The target is a HepT family RNase toxin from a type VII toxin-antitoxin system of Gammaproteobacteria. Its binding site is a broad, mostly helical surface, met by an 85-residue minibinder with two helices.

Target sequence: MILAEKLESLRKCVRRLEEKRAASIAELRADQDRQDILTLNLTRAVQLCVDMATHMLTTTEEPAPATMGEAFDGLAHLGLIDSTLQTQLKAAVGFRNVAIHNYQ

Starting binder: KKKKKKKLMKKFKKLLTKLLKNLVEEFKEYKKLDDDDDDDDDDDDDKRLAIFFKFITKQYELLSEIVDLLEEIEEEEEEEEEEEE

A model of the two together, with the target as the first chain:
């Protein structure tokens, strides 16, 4: 099942978050690589969750969206999020890609 | 009754919505940092890290719950196909 592969990828992201979480802000400050790893895995984890939700709830109605903005549109269309959250998320998606030491 | 899957899906929707709302809140805090402080510099790094640290914890906890929940949903789908009564 395709969801099983995405779920396993999500599990790996969550384990990386657990392993790389710092006990303090000082540890984060001292380790740029840790910051980058955390940012990447947070971003991927969110994408995986949205992908899985879209797949589980829209498999017969729409093809998979190509962008995160389109994914949020789909979630709003299905009633999972309201239009206020949809608008806020579309504004935020670009910012998250550059919020820390983003690279996408 | 076979309501377990619907209950699990409803909970998944709630957790996903919270995850997404936290994403928006994180964005607002970073944006507020640029607007409220006139500093262009080193103060930003410390404040960005504080925001980052705060939201790593929130998102990690939600993502862990989502993983556990999705595993239950997957298990219920397999049982539904095999042993439906």
């Amino acid at each position: 099942m395709i969801l099983a592969e995405k779920l396993e990828s999500l599990r790996k992201c969550v384990r990386r978050l657990e392993e790389k979480r710092a006990a303090s802000i000082a540890e984060l400050r001292a380790d740029q690589d840790r910051q980058d790893i955390l940012t990447l895995n947070l971003t991927r984890a969110v994408q995986l969750c949205v992908d899985m939700a879209t797949h589980m709830l829209t498999t017969t109605e729409e093809p998979a969206p190509a962008t995160m903005g389109e994914a949020f549109d789909g979630l709003a269309h299905l009633g999972l999020i309201d239009s206020t959250l949809q608008t806020q998320l579309k504004a935020a998606v670009g910012f998250r890609n550059v919020a820390i030491h983003n690279y996408q | 009754k076979k309501k377990k899957k619907k209950k699990l899906m409803k909970k998944f929707k709630k957790l996903l919505t919270k995850l997404l709302k936290n994403l928006v809140e994180e964005f607002k805090e970073y944006k507020k940092l640029d607007d409220d402080d006139d500093d262009d510099d080193d103060d930003d790094d410390d404040k960005r890290l504080a925001i980052f640290f705060k939201f790593i914890t929130k998102q990690y906890e939600l993502l862990s719950e989502i993983v556990d929940l999705l595993e239950e949903i997957e298990e219920e789908e397999e049982e539904e196909e095999e042993e439906e009564e």

All structures and binding changes here are computed predictions, not experimental observations. Substitutions are always in the binder.

## Variant 1

K13→S shortens a helix 1 lysine lying against target L57 and L80, and L63→V trims a helix 2 leucine facing target A45. Relative to the starting design, the pair seems to leave predicted complex formation unaffected. S13 keeps only L80, while V63 still reaches A45, so a smaller hydrophobe appears adequate there. Neither is kept.

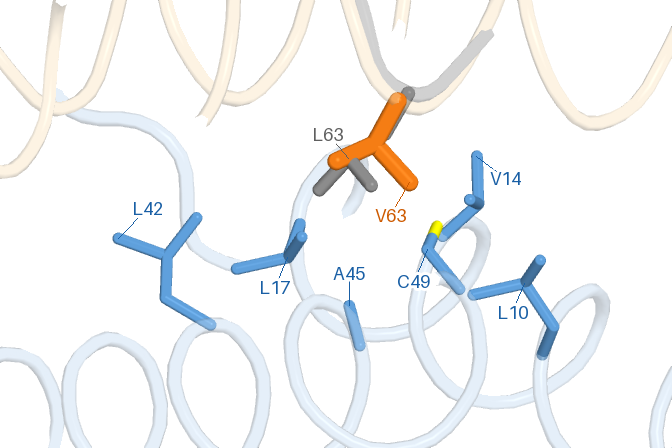
L63→V near target L42, A45 and C49, with the old side chain gray, the new one orange and target residues blue. Dashes in these pictures mark polar contacts in a single prediction; only those that persist from model to model count as bonds in the text.

## Variant 2

The substitutions are M9→L, beside target M56 and L57; Y30→I, beside target F95 and A99; and F52→Y, beside target L28, Q35 and L38. Predicted binding is probably indistinguishable from the start, which stays. L9 holds both neighbors, and I30 keeps only F95. Y52 hydrogen-bonds to Q35 and T39 but gives up L28 and L38, perhaps an even trade of nonpolar for polar contact.

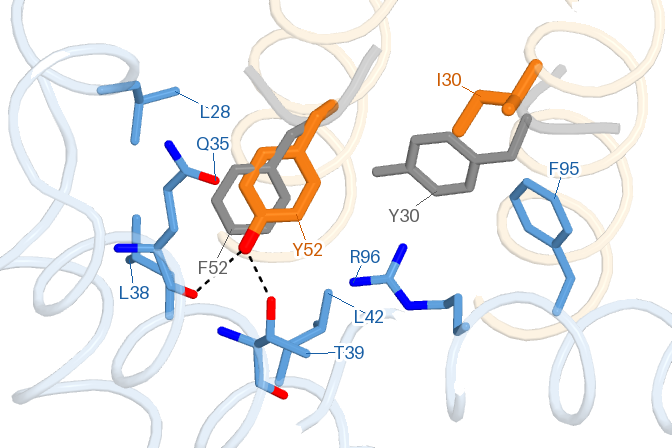
F52→Y and Y30→I with target L28, Q35, L38, T39 and F95.

## Variant 3

F27→V removes a ring resting on target A92 and F95, while A50→M extends a residue that only grazes target I25. The predicted binding call is no change. V27 retains both partners and M50 settles against I25, although binder F52 loses target L38. Small gains and losses may cancel, and neither substitution is kept.

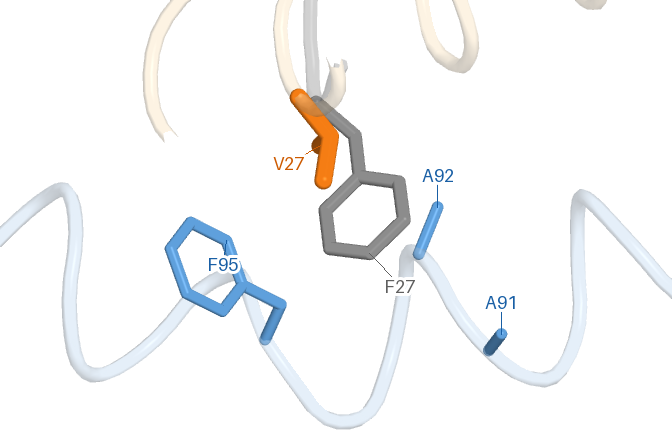
F27→V beside target A91, A92 and F95.

## Variant 4

In helix 1, L23→V changes a contact with target L89 and R96, and E26→K reverses a charge paired with R96. In helix 2, L63→F and I66→R alter residues facing target A45 and C49, respectively. This binder is predicted to bind far more weakly than the start and is dropped. It cannot be placed reliably, so explanations are guesses: K26 could repel R96, F63 could crowd its site, and R66 could bury a charge.

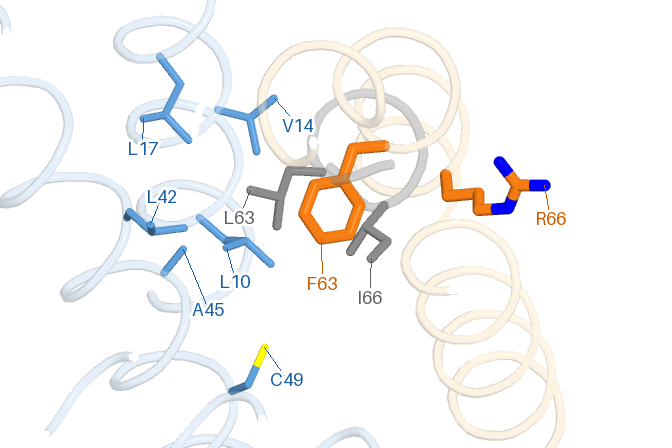
L63→F and I66→R near target L42, A45 and C49.

## Variant 5

L23→R replaces the leucine against target L89 and R96; F53→Y modifies a ring covering target A23, S24, I25 and L28; and E74→D shortens a residue skimming target A4 and L7. With these introduced, the modelled complex is about as tight as before, so the start stays. R23 shifts to V46, and D74 remains marginal. Y53 hydrogen-bonds to the A23 backbone and keeps its other neighbors, suggesting room for a hydroxyl.

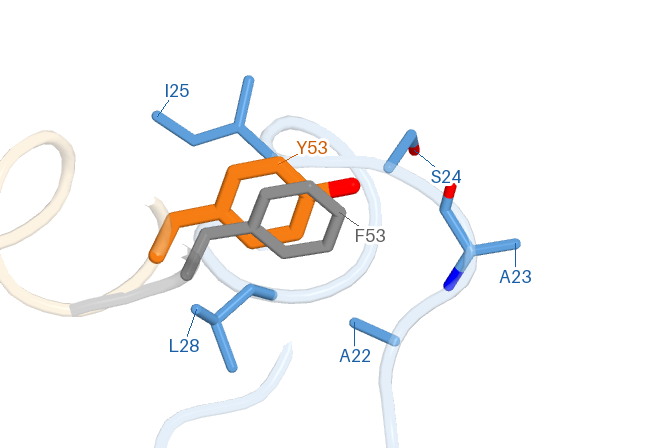
F53→Y beside target A22, A23, S24, I25 and L28.

## Variant 6

This variant combines K13→Y (against target L57 and L80), L23→E (against target L89 and R96), D46→E (paired with target R29) and E77→I (no lasting contact). Per the model, the set probably enhances recognition of the target, and all four carry forward.

E23 forms a salt bridge to R96, alongside binder E26, and touches V46 and F95. Glutamate plausibly suits this spot because its methylenes can meet hydrophobes while its tip meets arginine. Y13 offers a ring to the same two leucines, E46 keeps its bridge, and I77 brushes target L3. No single substitution can be credited.

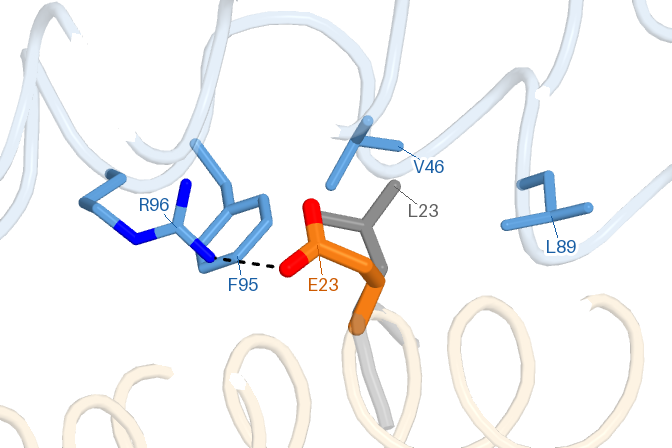
L23→E among target V46, L89, F95 and R96.

## Variant 7

F12→W enlarges a ring on target A53 and M56, and E23→V removes the new bridge to target R96. Y30→Q replaces a ring on target F95 and A99, and Y60→R one on target V14, E18 and R21. Relative to the best design so far, predicted complex formation seems unaffected, and nothing is kept. W12 adds C49, V23 touches L89, and Q30 retains F95. R60 pairs with E18 but sits near the like-charged R21, possibly offsetting the benefit. The E23 bridge looks dispensable in this combination.

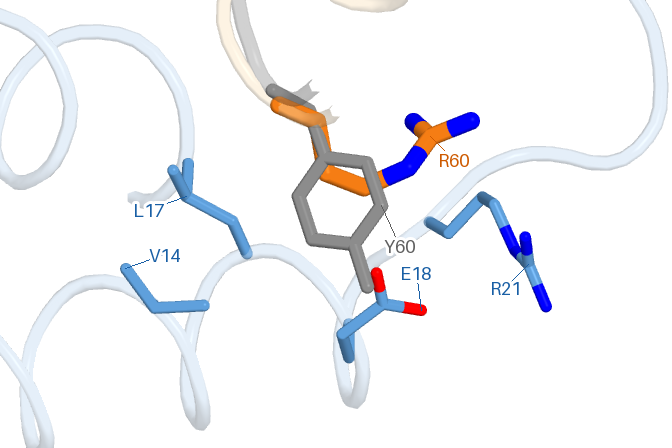
Y60→R near target V14, L17, E18 and R21.

## Variant 8

R48→H changes a helix 2 residue touching target A99, and S64→R lengthens one just within reach of target V14. Expected binding is probably no different from the best design so far, which stands. H48 keeps A99 and hydrogen-bonds to target Y103, while R64 stays peripheral. An extra hydrogen bond may gain little when it replaces one to water.

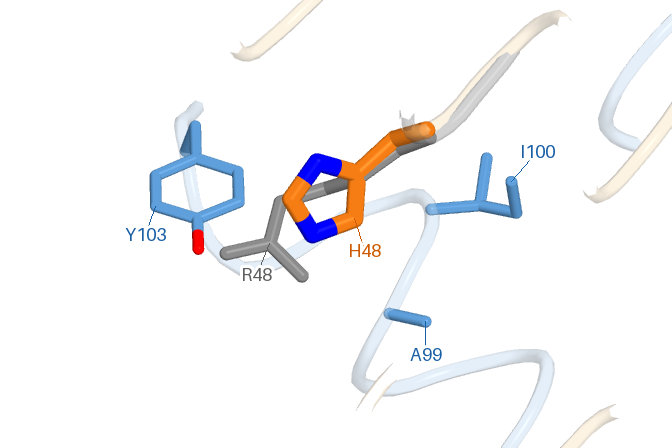
R48→H beside target A99, I100 and Y103.

## Variant 9

F12→L and F53→L remove rings from target A53/M56 and A23/S24/I25/L28, respectively. E26→D shortens an acid contacting target F95 and R96, and E46→L neutralizes the partner of target R29. The predicted binding call is a loss, so the set is discarded. L12 hardly reaches M56, and L53 exchanges A23 and I25 for A22. D26 keeps its bridge but loses F95, and L46 touches R29 without pairing charges. Thinner packing and the missing bridge may both contribute.

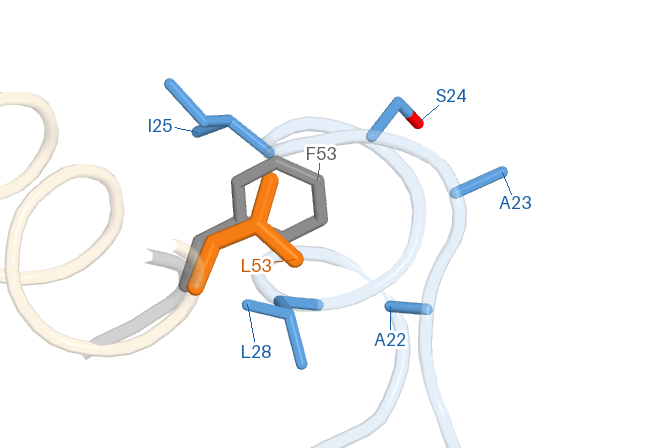
F53→L beside target A22, A23, S24, I25 and L28.

## Variant 10

E46→D shortens the acid paired with target R29, and L49→R replaces a leucine leaning on that same arginine. This binder is predicted to bind about as strongly as the best design so far, and is not adopted. D46 preserves the bridge, while R49 hydrogen-bonds to target Q35 instead of touching R29. Either acid length seems workable at 46.

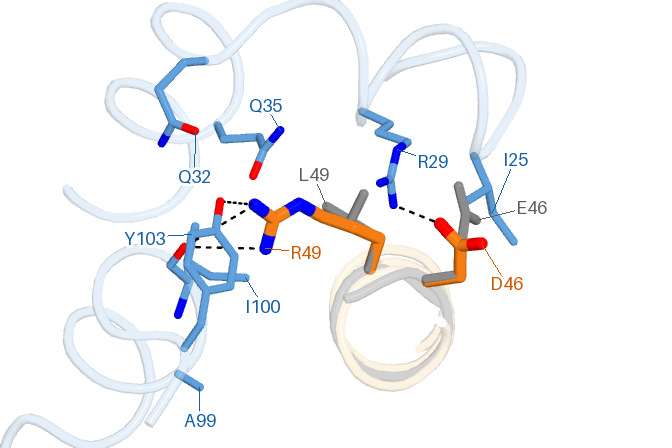
L49→R and E46→D near target I25, R29 and Q35.

## Variant 11

Three substitutions fall in helix 1: L19→K against target V46 and C49, L20→V against target L89, and F27→P against target A91, A92 and F95. E46→L again removes the partner of target R29. With these introduced, the predicted complex is far weaker, and all are dropped. No trustworthy binding arrangement emerges. Proline likely disrupts the helix, and lysine would be costly to bury among hydrophobes, but the effects cannot be separated.

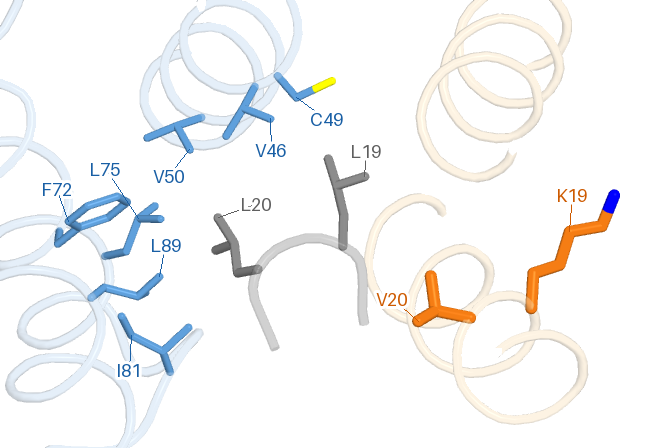
L20→V and L19→K, laid onto the earlier design's pose, near target V46, C49 and L89.

## Variant 12

V24→E puts an acid where valine meets target Q88 and L89, and L49→E puts another where leucine meets target R29. Per the model, the pair probably impairs recognition, so neither is kept. E49 does form a salt bridge with R29. However, E24 moves to F95, and binder L20 and K21 lose target L89 and L85. Disturbed helix 1 packing may outweigh the new charge pair.

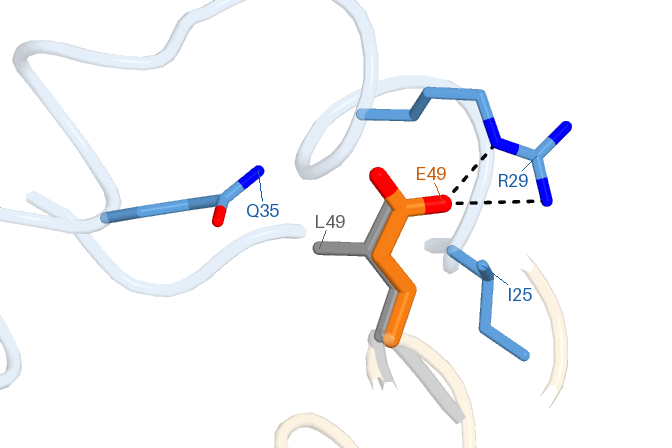
L49→E near target I25, R29 and Q35, with the old binder laid onto the new pose.

## Variant 13

Here L20→I sits by target L89, L63→M by target A45, and I73→T at the fringe of target M56. F52→L replaces a ring spanning target L28, Q35, L38, R96 and I100. Relative to the best design so far, the set seems to disfavor predicted complex formation, and it is discarded. I20 adds L85 and M63 adds L42 and V46, but T73 loses contact and L52 no longer reaches Q35 or L38. Since tyrosine was tolerated at 52, losing the ring is a plausible cause.

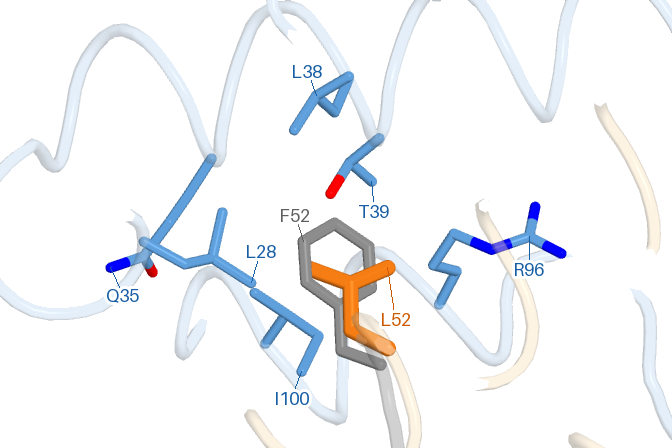
F52→L among target L28, Q35, L38, R96 and I100.

## Variant 14

M9→K changes a residue touching target M56, while E78→K and E85→Q affect residues with no lasting target contact. The result is probably tighter in prediction than the best design so far, and all three carry forward. K9 still touches M56 and the others stay clear, so contacts do not explain the gain. All three make the binder less negative, which might matter.

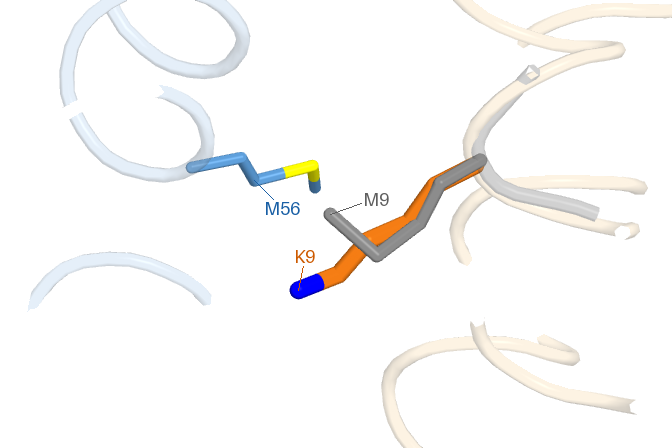
M9→K beside target M56.

## Variant 15

E46→D shortens the partner of target R29, E71→K reverses the charge paired with target R11, and I73→E acidifies a contact with target M56. The predicted binding call is a loss, and none is kept. D46 holds its bridge, as in variant 10, so suspicion falls on the other two. K71 only grazes L7 and R11, whose charge should repel it, and E73 leaves M56.

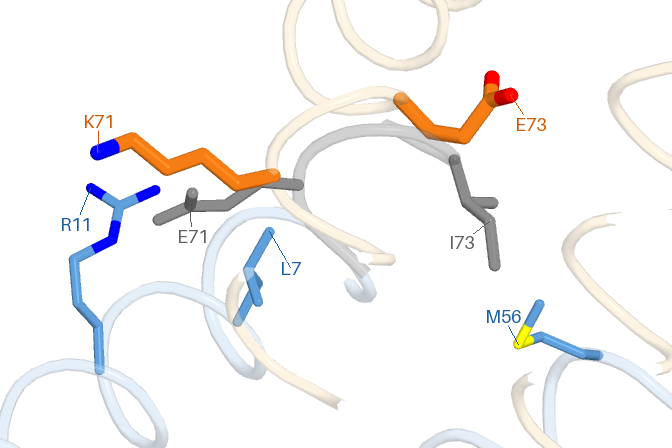
E71→K and I73→E near target L7, R11 and M56.

## Variant 16

K1→S changes the binder's first residue, which has no lasting target contact, and E74→V replaces an acid against target A4 and L7. This binder is predicted to bind more strongly than the best design so far, and both are kept. S1 stays clear, while V74 nestles against target M1, L3 and L7. Matching a hydrophobe to this nonpolar patch is the likelier explanation, although it is not tested alone.

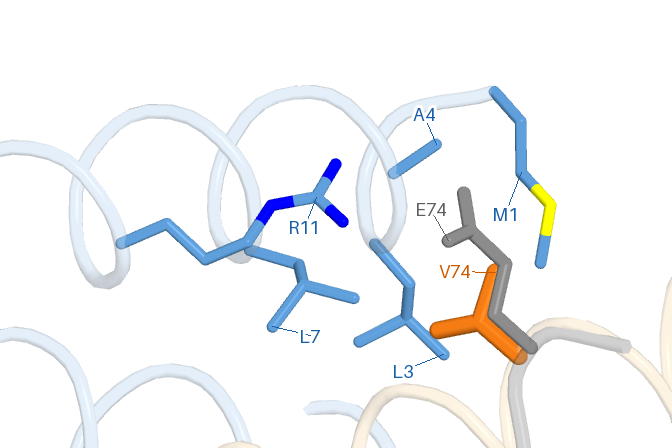
E74→V beside target M1, L3, A4, L7 and R11.

## The final design

Variant 16 is the overall best, with a confidently modelled interface and far better predicted binding than the start. It carries K1→S, M9→K, K13→Y, L23→E, D46→E, E74→V, E77→I, E78→K and E85→Q.

Final binder: SKKKKKKLKKKFYKLLTKLLKNEVEEFKEYKKLDDDDDDDDDDDDEKRLAIFFKFITKQYELLSEIVDLLEEIVEEIKEEEEEEQ

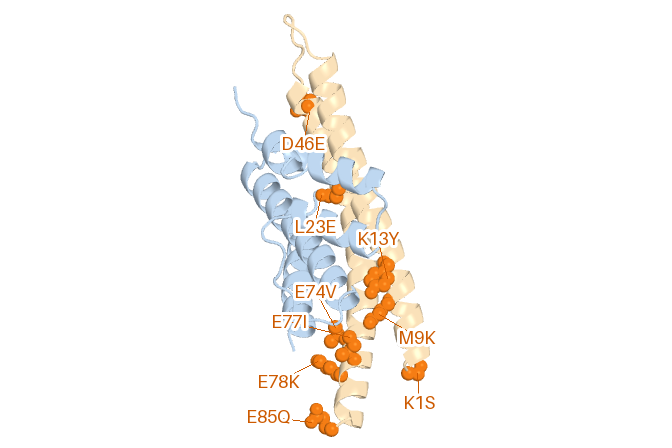
The final complex, with the target pale blue, the binder pale orange and side chains that differ from the start as orange spheres.

## What this target wants

The predictions favor nonpolar packing along both binder helices. In helix 1, L16, L19, L20 and V24 cover target V46, C49, V50 and L89. In helix 2, I56, L63, V67, L70 and V74 follow the surface from target L38 and A45 to L7 and M1. Aromatic rings appear preferable at binder 12, against target A53 and M56, and at 52 and 53, around target L28.

The favored designs also pair acids with target arginines: binder E23 and E26 with R96, E46 or D46 with R29, and E71 with R11.

Because substitutions came in groups, the cautions are tentative. The predictions argue against lysine at binder 26 or 71, new charges at the hydrophobic positions 19, 24, 66 and 73, leucine replacing the rings at 12, 52 and 53, and proline within helix 1. An added hydrogen bond or salt bridge seems a poor bargain when it costs packing.